Student: This site mixes greasy side chains, which favor burial, with charged and polar ones, which need water or a partner. How can an antibody satisfy both? The target is a tail assembly chaperone.

Target sequence: MTNKMPWLREEKSDFVTLYGVKIHYKKLSYGEQRKIADKATITDKLGRPVKQDVTLAMTLQVVNSITEWELTDREGKVLPISVDTFDNVLDADFVGEIIEVIHPNIDAGVAEGEKKE

Starting antibody Fv: VH: QVQLPESGPRLVKPSETLSLTCSVSGEPIDLGAHLYTWIRQHPGKGLEWIGNIFDPDFIDYSPSLKTRLTISIDTSKNQFYLRLNSATAADTAVYYCARAGSDDDDSDGGGYGLDVWGQGTTVTVSS VL: DIVMTQSPLSLPVTPGEPASISCRSSQSLYFILFFTKLDWYLQKPGQSPQLLIYLVSNRASGVPDRFSGSGSGTYFTLKISRVEAEDVGVYYCMQSLYDPDTFGQGTKVEIK

The two are predicted to dock like this:
């Protein structure tokens, strides 16, 4: 049945398959997005944003949206879902593929409002 | 009030290093308080961002220049610097220094818009 | 690099009339919980650039209220409600959300 309380966050998950491997993900809550923005922001001594690193923020959004995956190391152990795995373990082109496929589905529904202006 | 005069040689020979100084007057440089920026403008052209420095550990460079570019800061002299190695005629421009953020009150410390600009200094790269 | 495209590139104006300059970015300047770092600068003849508008719509200190900024996403506008002779010069938009910071190509405003 359809959710009749549209002001409440719906906890839904989905998955994508890349090279036969499943990657499960979720939409991020506002609180999760706020923590990610804080981690990707350089502030001055007064706490004002000086630099906001979009590339780091996108990586964090994708990493924190992934709930489980089938990716393993050479020993068959499931790789940790972490920024370190993205930065130091996964092939860079494959990281780009993950981000390209997942990020549009977790990038909140606000992009349509910006285009109308 | 706050002023950012640029200084340095006005003529640079090809292959030499272009070196400029921005002297901050009207306030002390306080590391972690402001973003200090270099901008240039080629003859008859628009504005081009070169790079910025927040502190010695946070420096951003234009990708097209970064292999030749060094930006640094010296709080004891209240100055920040631009060094561009291996100069060519394409580096001929007016060079501006600028600072981000309004500073009318103590509560305003960096981050928003380039609100203070130097007067600009013309550098010609020619033999 | 984000390309910022201004229109028009040349804008002859009559004093007392309104003027409008647009700036389009090659990709959206929206990112959740980040500021939309879109600024407008004026370079009067023979002078350094000066800040007019920061964060899309905020007037810098000392900027007359005849200047206003608006927009979101990929499309931004600077408006002058009544042009004055002192408003001549070249207007630039600039984005600083994505590295590297990039300027529009400029709009020359002059009295016709």
């Amino acid at each position: 049945m359809t959710n009749k309380m549209p002001w409440l966050r719906e906890e839904k998950s989905d998955f994508v398959t890349l090279y036969g491997v499943k990657i499960h993900y979720k939409k991020l809550s506002y609180g999760e997005q706020r923590k990610i923005a804080d981690k990707a922001t350089i502030t001055d001594k007064l706490g004002r944003p000086v630099k906001q690193d979009v590339t780091l923020a996108m990586t964090l959004q994708v990493v924190n949206s992934i709930t489980e995956w089938e990716l393993t190391d050479r020993e068959g152990k499931v790789l940790p879902i972490s920024v370190d795995t993205f930065d130091n373990v996964l092939d860079a082109d494959f990281v780009g593929e993950i981000i390209e496929v997942i990020h549009p589905n977790i990038d909140a529904g606000v992009a349509e409002g910006e285009k109308k202006e | 009030q706050v002023q950012l005069p640029e200084s340095g040689p006005r003529l640079v020979k090809p292959s030499e290093t272009l070196s400029l100084t921005c002297s901050v007057s009207g306030e002390p440089i306080d590391l972690g308080a402001h973003l200090y920026t270099w901008i240039r403008q080629h003859p008859g052209k628009g504005l081009e961002w070169i790079g910025n420095i927040f502190d010695p550990d946070f420096i951003d460079y234009s990708p097209s220049l970064k292999t030749r570019l060094t930006i640094s800061i010296d709080t004891s002299k209240n100055q920040f610097y631009l060094r561009l190695n291996s100069a060519t005629a394409a580096d001929t421009a007016v060079y501006y220094c600028a600072r981000a953020g309004s500073d009318d009150d103590d509560s305003d410390g960096g981050g928003y818009g380039l609100d203070v600009w130097g007067q600009g200094t013309t550098v010609t790269v020619s033999s | 690099d984000i390309v910022m495209t201004q229109s028009p590139l040349s804008l002859p104006v009559t004093p007392g009339e309104p003027a409008s300059i647009s700036c389009r970015s090659s990709q959206s300047l929206y990112f959740i919980l980040f500021f939309t770092k879109l600024d407008w600068y004026l370079q009067k003849p023979g002078q350094s650039p000066q800040l007019l508008i920061y964060l899309v719509s905020n007037r810098a200190s000392g900027v007359p209220d005849r200047f206003s900024g608006s927009g979101s996403g990929t499309y931004f506008t600077l408006k002058i409600s009544r042009v004055e002779a002192e408003d001549v010069g070249v207007y630039y938009c600039m984005q600083s959300l994505y590295d590297p910071d990039t300027f529009g190509q400029g709009t020359k405003v002059e009295i016709k």

Tutor: Every structure and binding effect here is predicted by computation, not measured in a laboratory. HC and LC mark the antibody's heavy and light chains, and numbering is sequential along each chain. Each trial is compared with the parent sequence, the best design so far.

Student: What does LC p.Phe31Glu do in CDR-L1?

Tutor: It is predicted to impair binding severely. The phenylalanine rests against target Val54, Ala57, Met58 and Gln61, a largely nonpolar helical patch. Glutamate leaves no reliable model of the complex, probably because burying a charge there is costly.

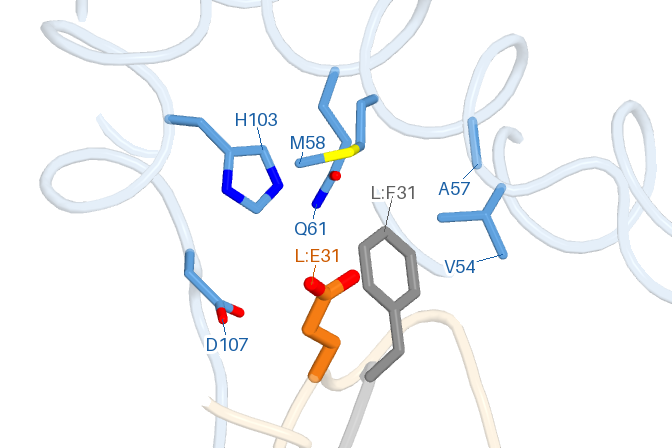
LC p.Phe31Glu, with the old side chain gray, the new one orange, and target residues including Val54, Ala57, Met58 and Gln61 blue. The close-ups each come from a single predicted structure, whose polar contacts are dashed; the description keeps to bonds found in a majority of the models.

Student: And LC p.Asp99Glu in CDR-L3?

Tutor: Predicted binding is about unchanged. Aspartate forms a salt bridge with target Lys51, which the longer glutamate only grazes. Elsewhere, HC Phe54 loses target Asp44, while HC Ser102 gains a hydrogen bond to target Arg48 that may compensate.

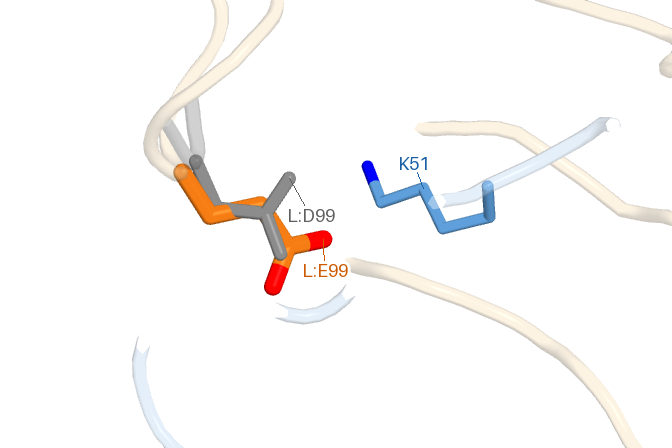
LC p.Asp99Glu beside target Lys51.

Student: What about HC p.Ala33Arg in CDR-H1?

Tutor: Little change is predicted. Alanine skims target Asp44, and arginine merely skims Asp44 and Leu46, forming no salt bridge.

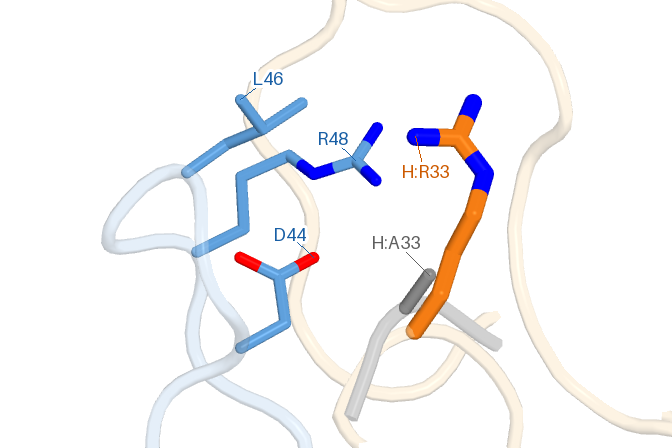
HC p.Ala33Arg with target Asp44, Leu46 and Arg48.

Student: How does HC p.Gly110Trp fare in CDR-H3?

Tutor: Binding is predicted to hold level. Glycine hardly reaches target Arg48, whereas tryptophan lies against Arg48 and Pro49. However, LC Lys37 loses its hydrogen bond to the target Val50 backbone, perhaps cancelling the gain.

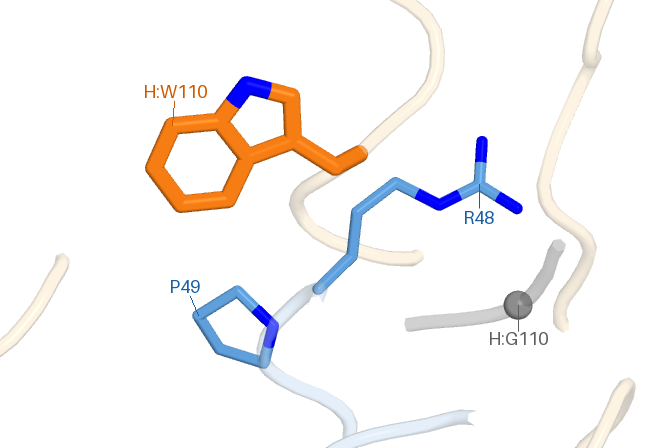
HC p.Gly110Trp near target Arg48 and Pro49, with the old binder overlaid on the new pose.

Student: And HC p.Gly110Arg?

Tutor: Again, no appreciable change is predicted. Marginal contact with target Arg48 becomes marginal contact with Pro49. The starting design remains the parent sequence.

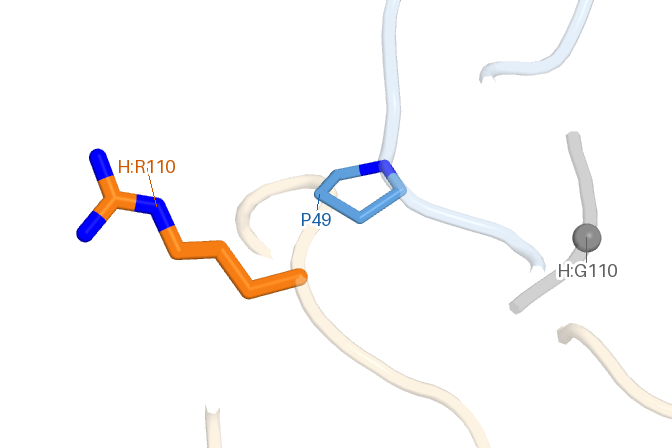
HC p.Gly110Arg near target Pro49, with the old binder overlaid on the new pose.

Student: What comes of combining HC p.Ser107Glu with LC p.Leu33Phe, p.Leu97Phe and p.Tyr98Phe?

Tutor: Together they are predicted to improve binding, and all four enter the parent sequence. In CDR-L1, LC Phe33 sets a larger, flatter surface against leucine's former partners, target Tyr30, Gln33, Arg34 and Ala37. In CDR-L3, LC Phe97 keeps target Val54, while LC Phe98, lacking tyrosine's hydroxyl, touches Met58 as well as Val54. HC Glu107 in CDR-H3 loses serine's faint contact with target Arg48. Fuller nonpolar packing is a plausible cause, but this trial isolates no mutation.

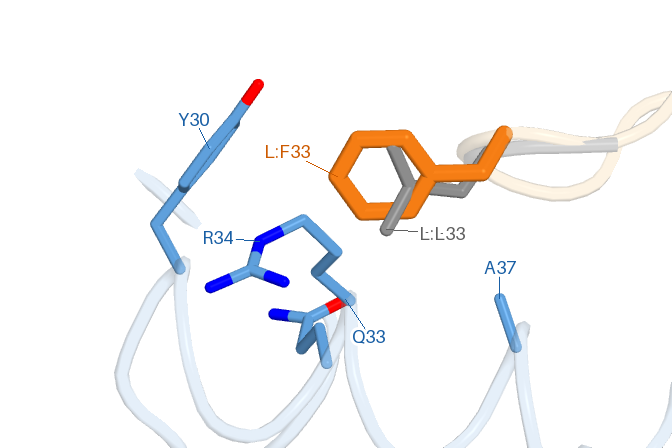
LC p.Leu33Phe among target Tyr30, Gln33, Arg34 and Ala37.

Student: What does HC p.Gly110Pro do?

Tutor: It leaves predicted binding much the same and is not kept. Neither residue makes lasting contact with the target. With tryptophan and arginine also neutral, this position seems permissive.

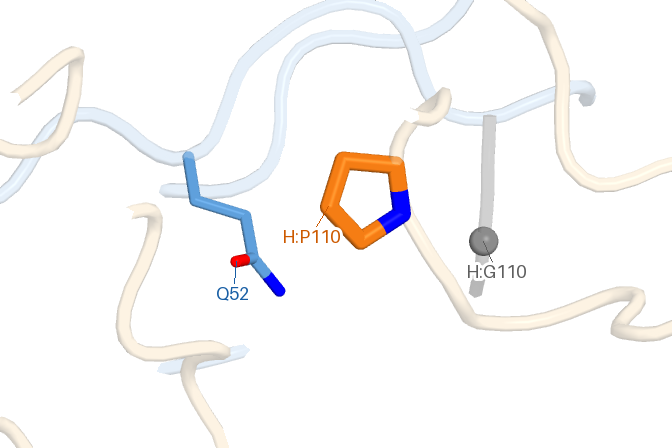
HC p.Gly110Pro and target Gln52, with the old binder overlaid on the new pose.

Student: How about HC p.Leu31Ser and p.Phe58Leu with LC p.Phe34Leu?

Tutor: This set is predicted to improve binding and is carried forward. HC Ser31 in CDR-H1 loses a backbone hydrogen bond to target Lys45. HC Leu58 in CDR-H2 keeps target Ile42 but releases Lys51. LC Leu34 in CDR-L1 retains target Ala37, Gln52 and Val54, giving up Asp53 and Ala57. Meanwhile, LC Phe31 reaches target Ile36, and LC Lys37 settles against target Gln52. Smaller side chains may let their neighbors fit better, though the credit cannot be divided.

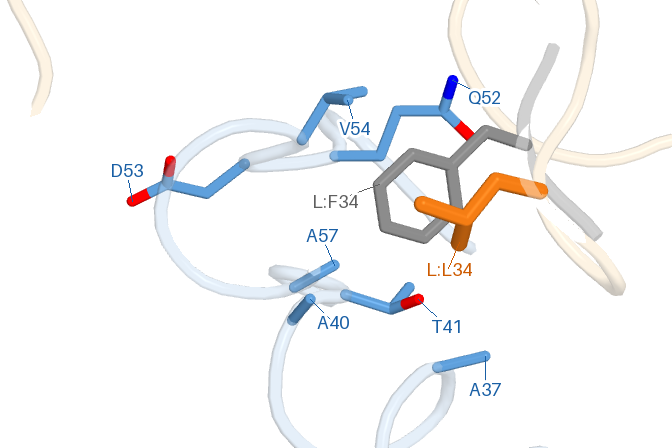
LC p.Phe34Leu with target residues including Ala37, Gln52, Val54 and Ala57.

Student: What happens with LC p.Phe31Gln, p.Leu34Asn and p.Lys37Gln?

Tutor: They are predicted to impair binding greatly. In the parent sequence, LC Phe31 covers target Ile36, Ala57, Met58 and Gln61; LC Leu34 covers target Ala37, Gln52 and Val54; and LC Lys37 meets target Gln52. The variant has no dependable bound position. Polar amides probably suit this greasy surface poorly, which fits the earlier glutamate result.

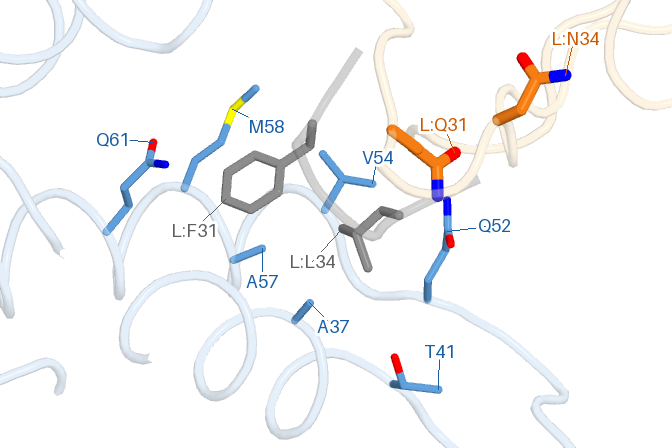
LC p.Phe31Gln and p.Leu34Asn overlaid on the earlier design's pose, near target Ala37, Gln52, Val54 and Met58.

Student: And HC p.Phe54Pro and p.Asp104Asn with LC p.Lys37Tyr?

Tutor: The combination is predicted to impair binding, so the parent sequence stands. HC Pro54 in CDR-H2 loses the ring's contact with target Val50. Uncharged HC Asn104 in CDR-H3 loses the packing and salt bridge with target Arg48. LC Tyr37 leans on target Gln52, as lysine does. Either loss could matter, and tyrosine's share is unknown.

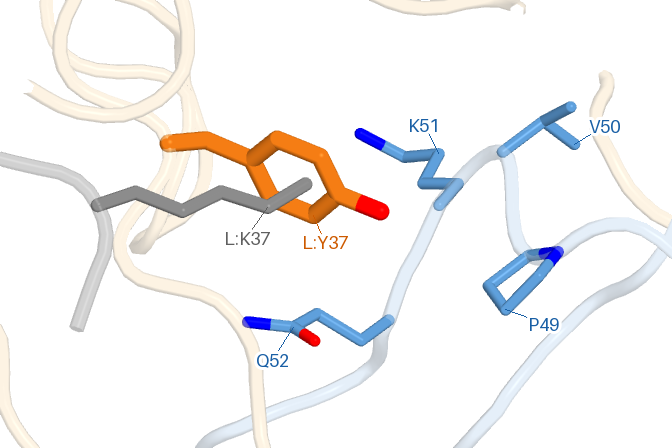
LC p.Lys37Tyr with target Pro49, Val50, Lys51 and Gln52.

Student: What does LC p.Phe97Ile do?

Tutor: It is predicted to impair binding sharply. Both residues touch target Val54, so that contact alone cannot explain it. Elsewhere, LC Leu34 loses target Val54, LC Lys37 loses target Gln52, and LC Phe31 trades target Ile36 for Val54 and His103. The ring may support CDR-L1's arrangement in a way that branched isoleucine cannot.

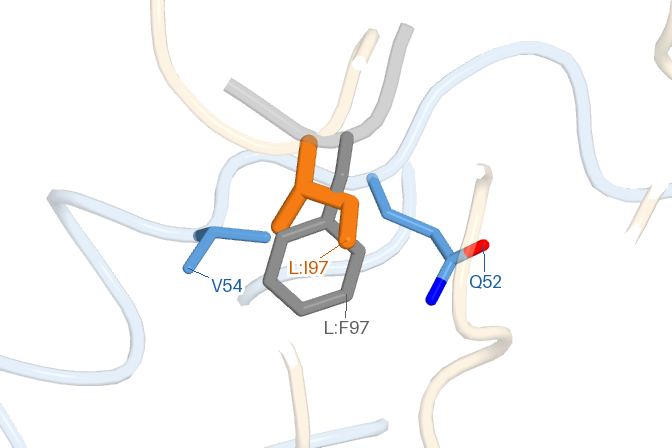
LC p.Phe97Ile near target Gln52 and Val54.

Student: How does HC p.Leu35Phe fare in CDR-H1?

Tutor: Predicted binding stays level, and leucine remains. The ring keeps target Val50 and adds Lys51, but HC Leu58 loses target Ile42, possibly an even exchange.

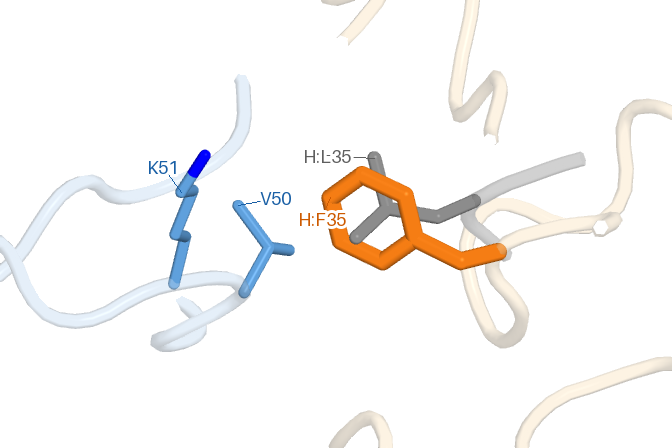
HC p.Leu35Phe beside target Val50 and Lys51.

Student: What about HC p.Ala33Asn and p.Leu58Tyr with LC p.Ile32Lys and p.Asp99Glu?

Tutor: These are predicted to impair binding and are dropped. HC Asn33 turns a slight contact with target Arg48 into a hydrogen bond, and HC Tyr58 touches target Lys51 besides Ile42. But LC Lys32 in CDR-L1 loses isoleucine's close fit against target Gln33, and LC Glu99 loses the salt bridge to target Lys51. Since LC p.Asp99Glu alone is neutral in the starting design, the new lysine is a reasonable but unproven suspect.

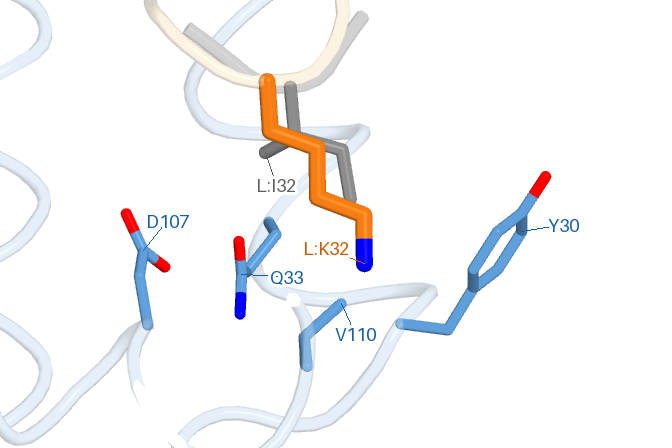
LC p.Ile32Lys with target Tyr30, Gln33, Asp107 and Val110.

Student: And HC p.Ala33Gly and p.Asp104Glu with LC p.Tyr30Ile?

Tutor: No real change in binding is predicted, so none is kept. HC Gly33, like alanine, makes only glancing contacts, and HC Glu104 preserves the salt bridge to target Arg48. LC Ile30 in CDR-L1 loses tyrosine's contact with target Asp107. The antibody shifts, with possible compensation: HC Ser31 gains a backbone hydrogen bond to target Arg48, and HC Asp103 meets target Pro49.

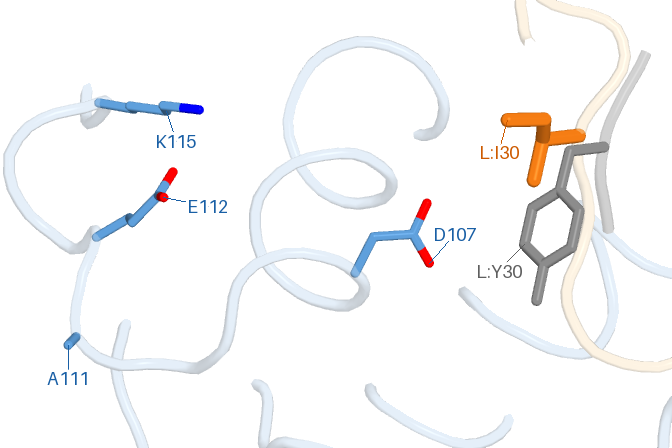
LC p.Tyr30Ile with target Asp107, Ala111, Glu112 and Lys115.

Student: What does LC p.Phe35Pro do in CDR-L1?

Tutor: This mutation is predicted to improve binding and joins the parent sequence. Phenylalanine makes a backbone hydrogen bond to target Gln52, whereas proline nestles against that residue. LC Lys37 does the reverse, switching from packing against Gln52 to hydrogen bonding with it. Proline restricts the backbone and may hold the loop in a suitable shape.

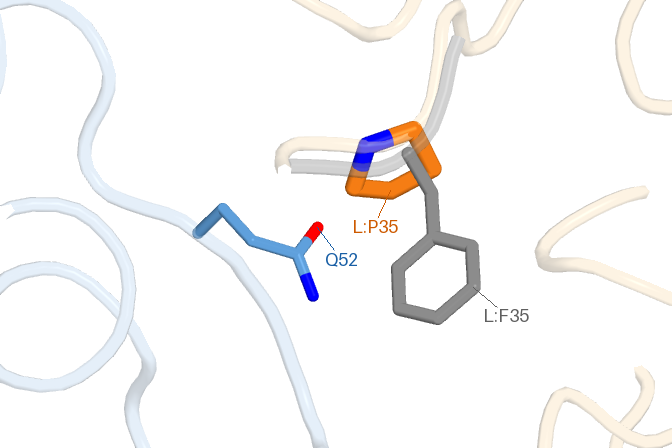
LC p.Phe35Pro beside target Gln52.

Student: Which design is best overall?

Tutor: The one carrying HC p.Leu31Ser, p.Phe58Leu and p.Ser107Glu, with LC p.Leu33Phe, p.Phe34Leu, p.Phe35Pro, p.Leu97Phe and p.Tyr98Phe. It is predicted to improve binding greatly over the start, and its interface is modelled with confidence.

Final sequence: VH: QVQLPESGPRLVKPSETLSLTCSVSGEPIDSGAHLYTWIRQHPGKGLEWIGNIFDPDLIDYSPSLKTRLTISIDTSKNQFYLRLNSATAADTAVYYCARAGSDDDDEDGGGYGLDVWGQGTTVTVSS VL: DIVMTQSPLSLPVTPGEPASISCRSSQSLYFIFLPTKLDWYLQKPGQSPQLLIYLVSNRASGVPDRFSGSGSGTYFTLKISRVEAEDVGVYYCMQSFFDPDTFGQGTKVEIK

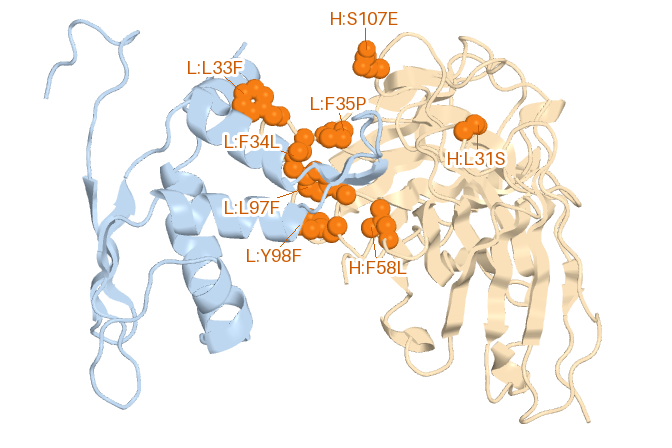
The whole final complex, with the target pale blue, the binder pale orange, and side chains that differ from the start as orange spheres.

Student: So what does this target want from a binder?

Tutor: The predictions favor nonpolar side chains against its helices. LC Phe31 near target Met58 and LC Phe97 on target Val54 have the clearest individual support. LC Ile32, Phe33, Leu34 and Phe98 complete that surface. At target Gln52, they favor LC Pro35 with a hydrogen bond from LC Lys37.

Along the target's strands, the modelled interface uses nonpolar HC Leu35, Phe54 and Leu58 to cover target Val50 and Ile42, while acidic HC Asp60 and LC Asp99 pair with target Lys51. An acid at HC position 104 may help too.

The predictions argue against charge at LC position 31, polar replacements across CDR-L1's greasy face, and isoleucine at LC position 97. Added bulk at HC positions 33, 35 and 110 brings no predicted gain.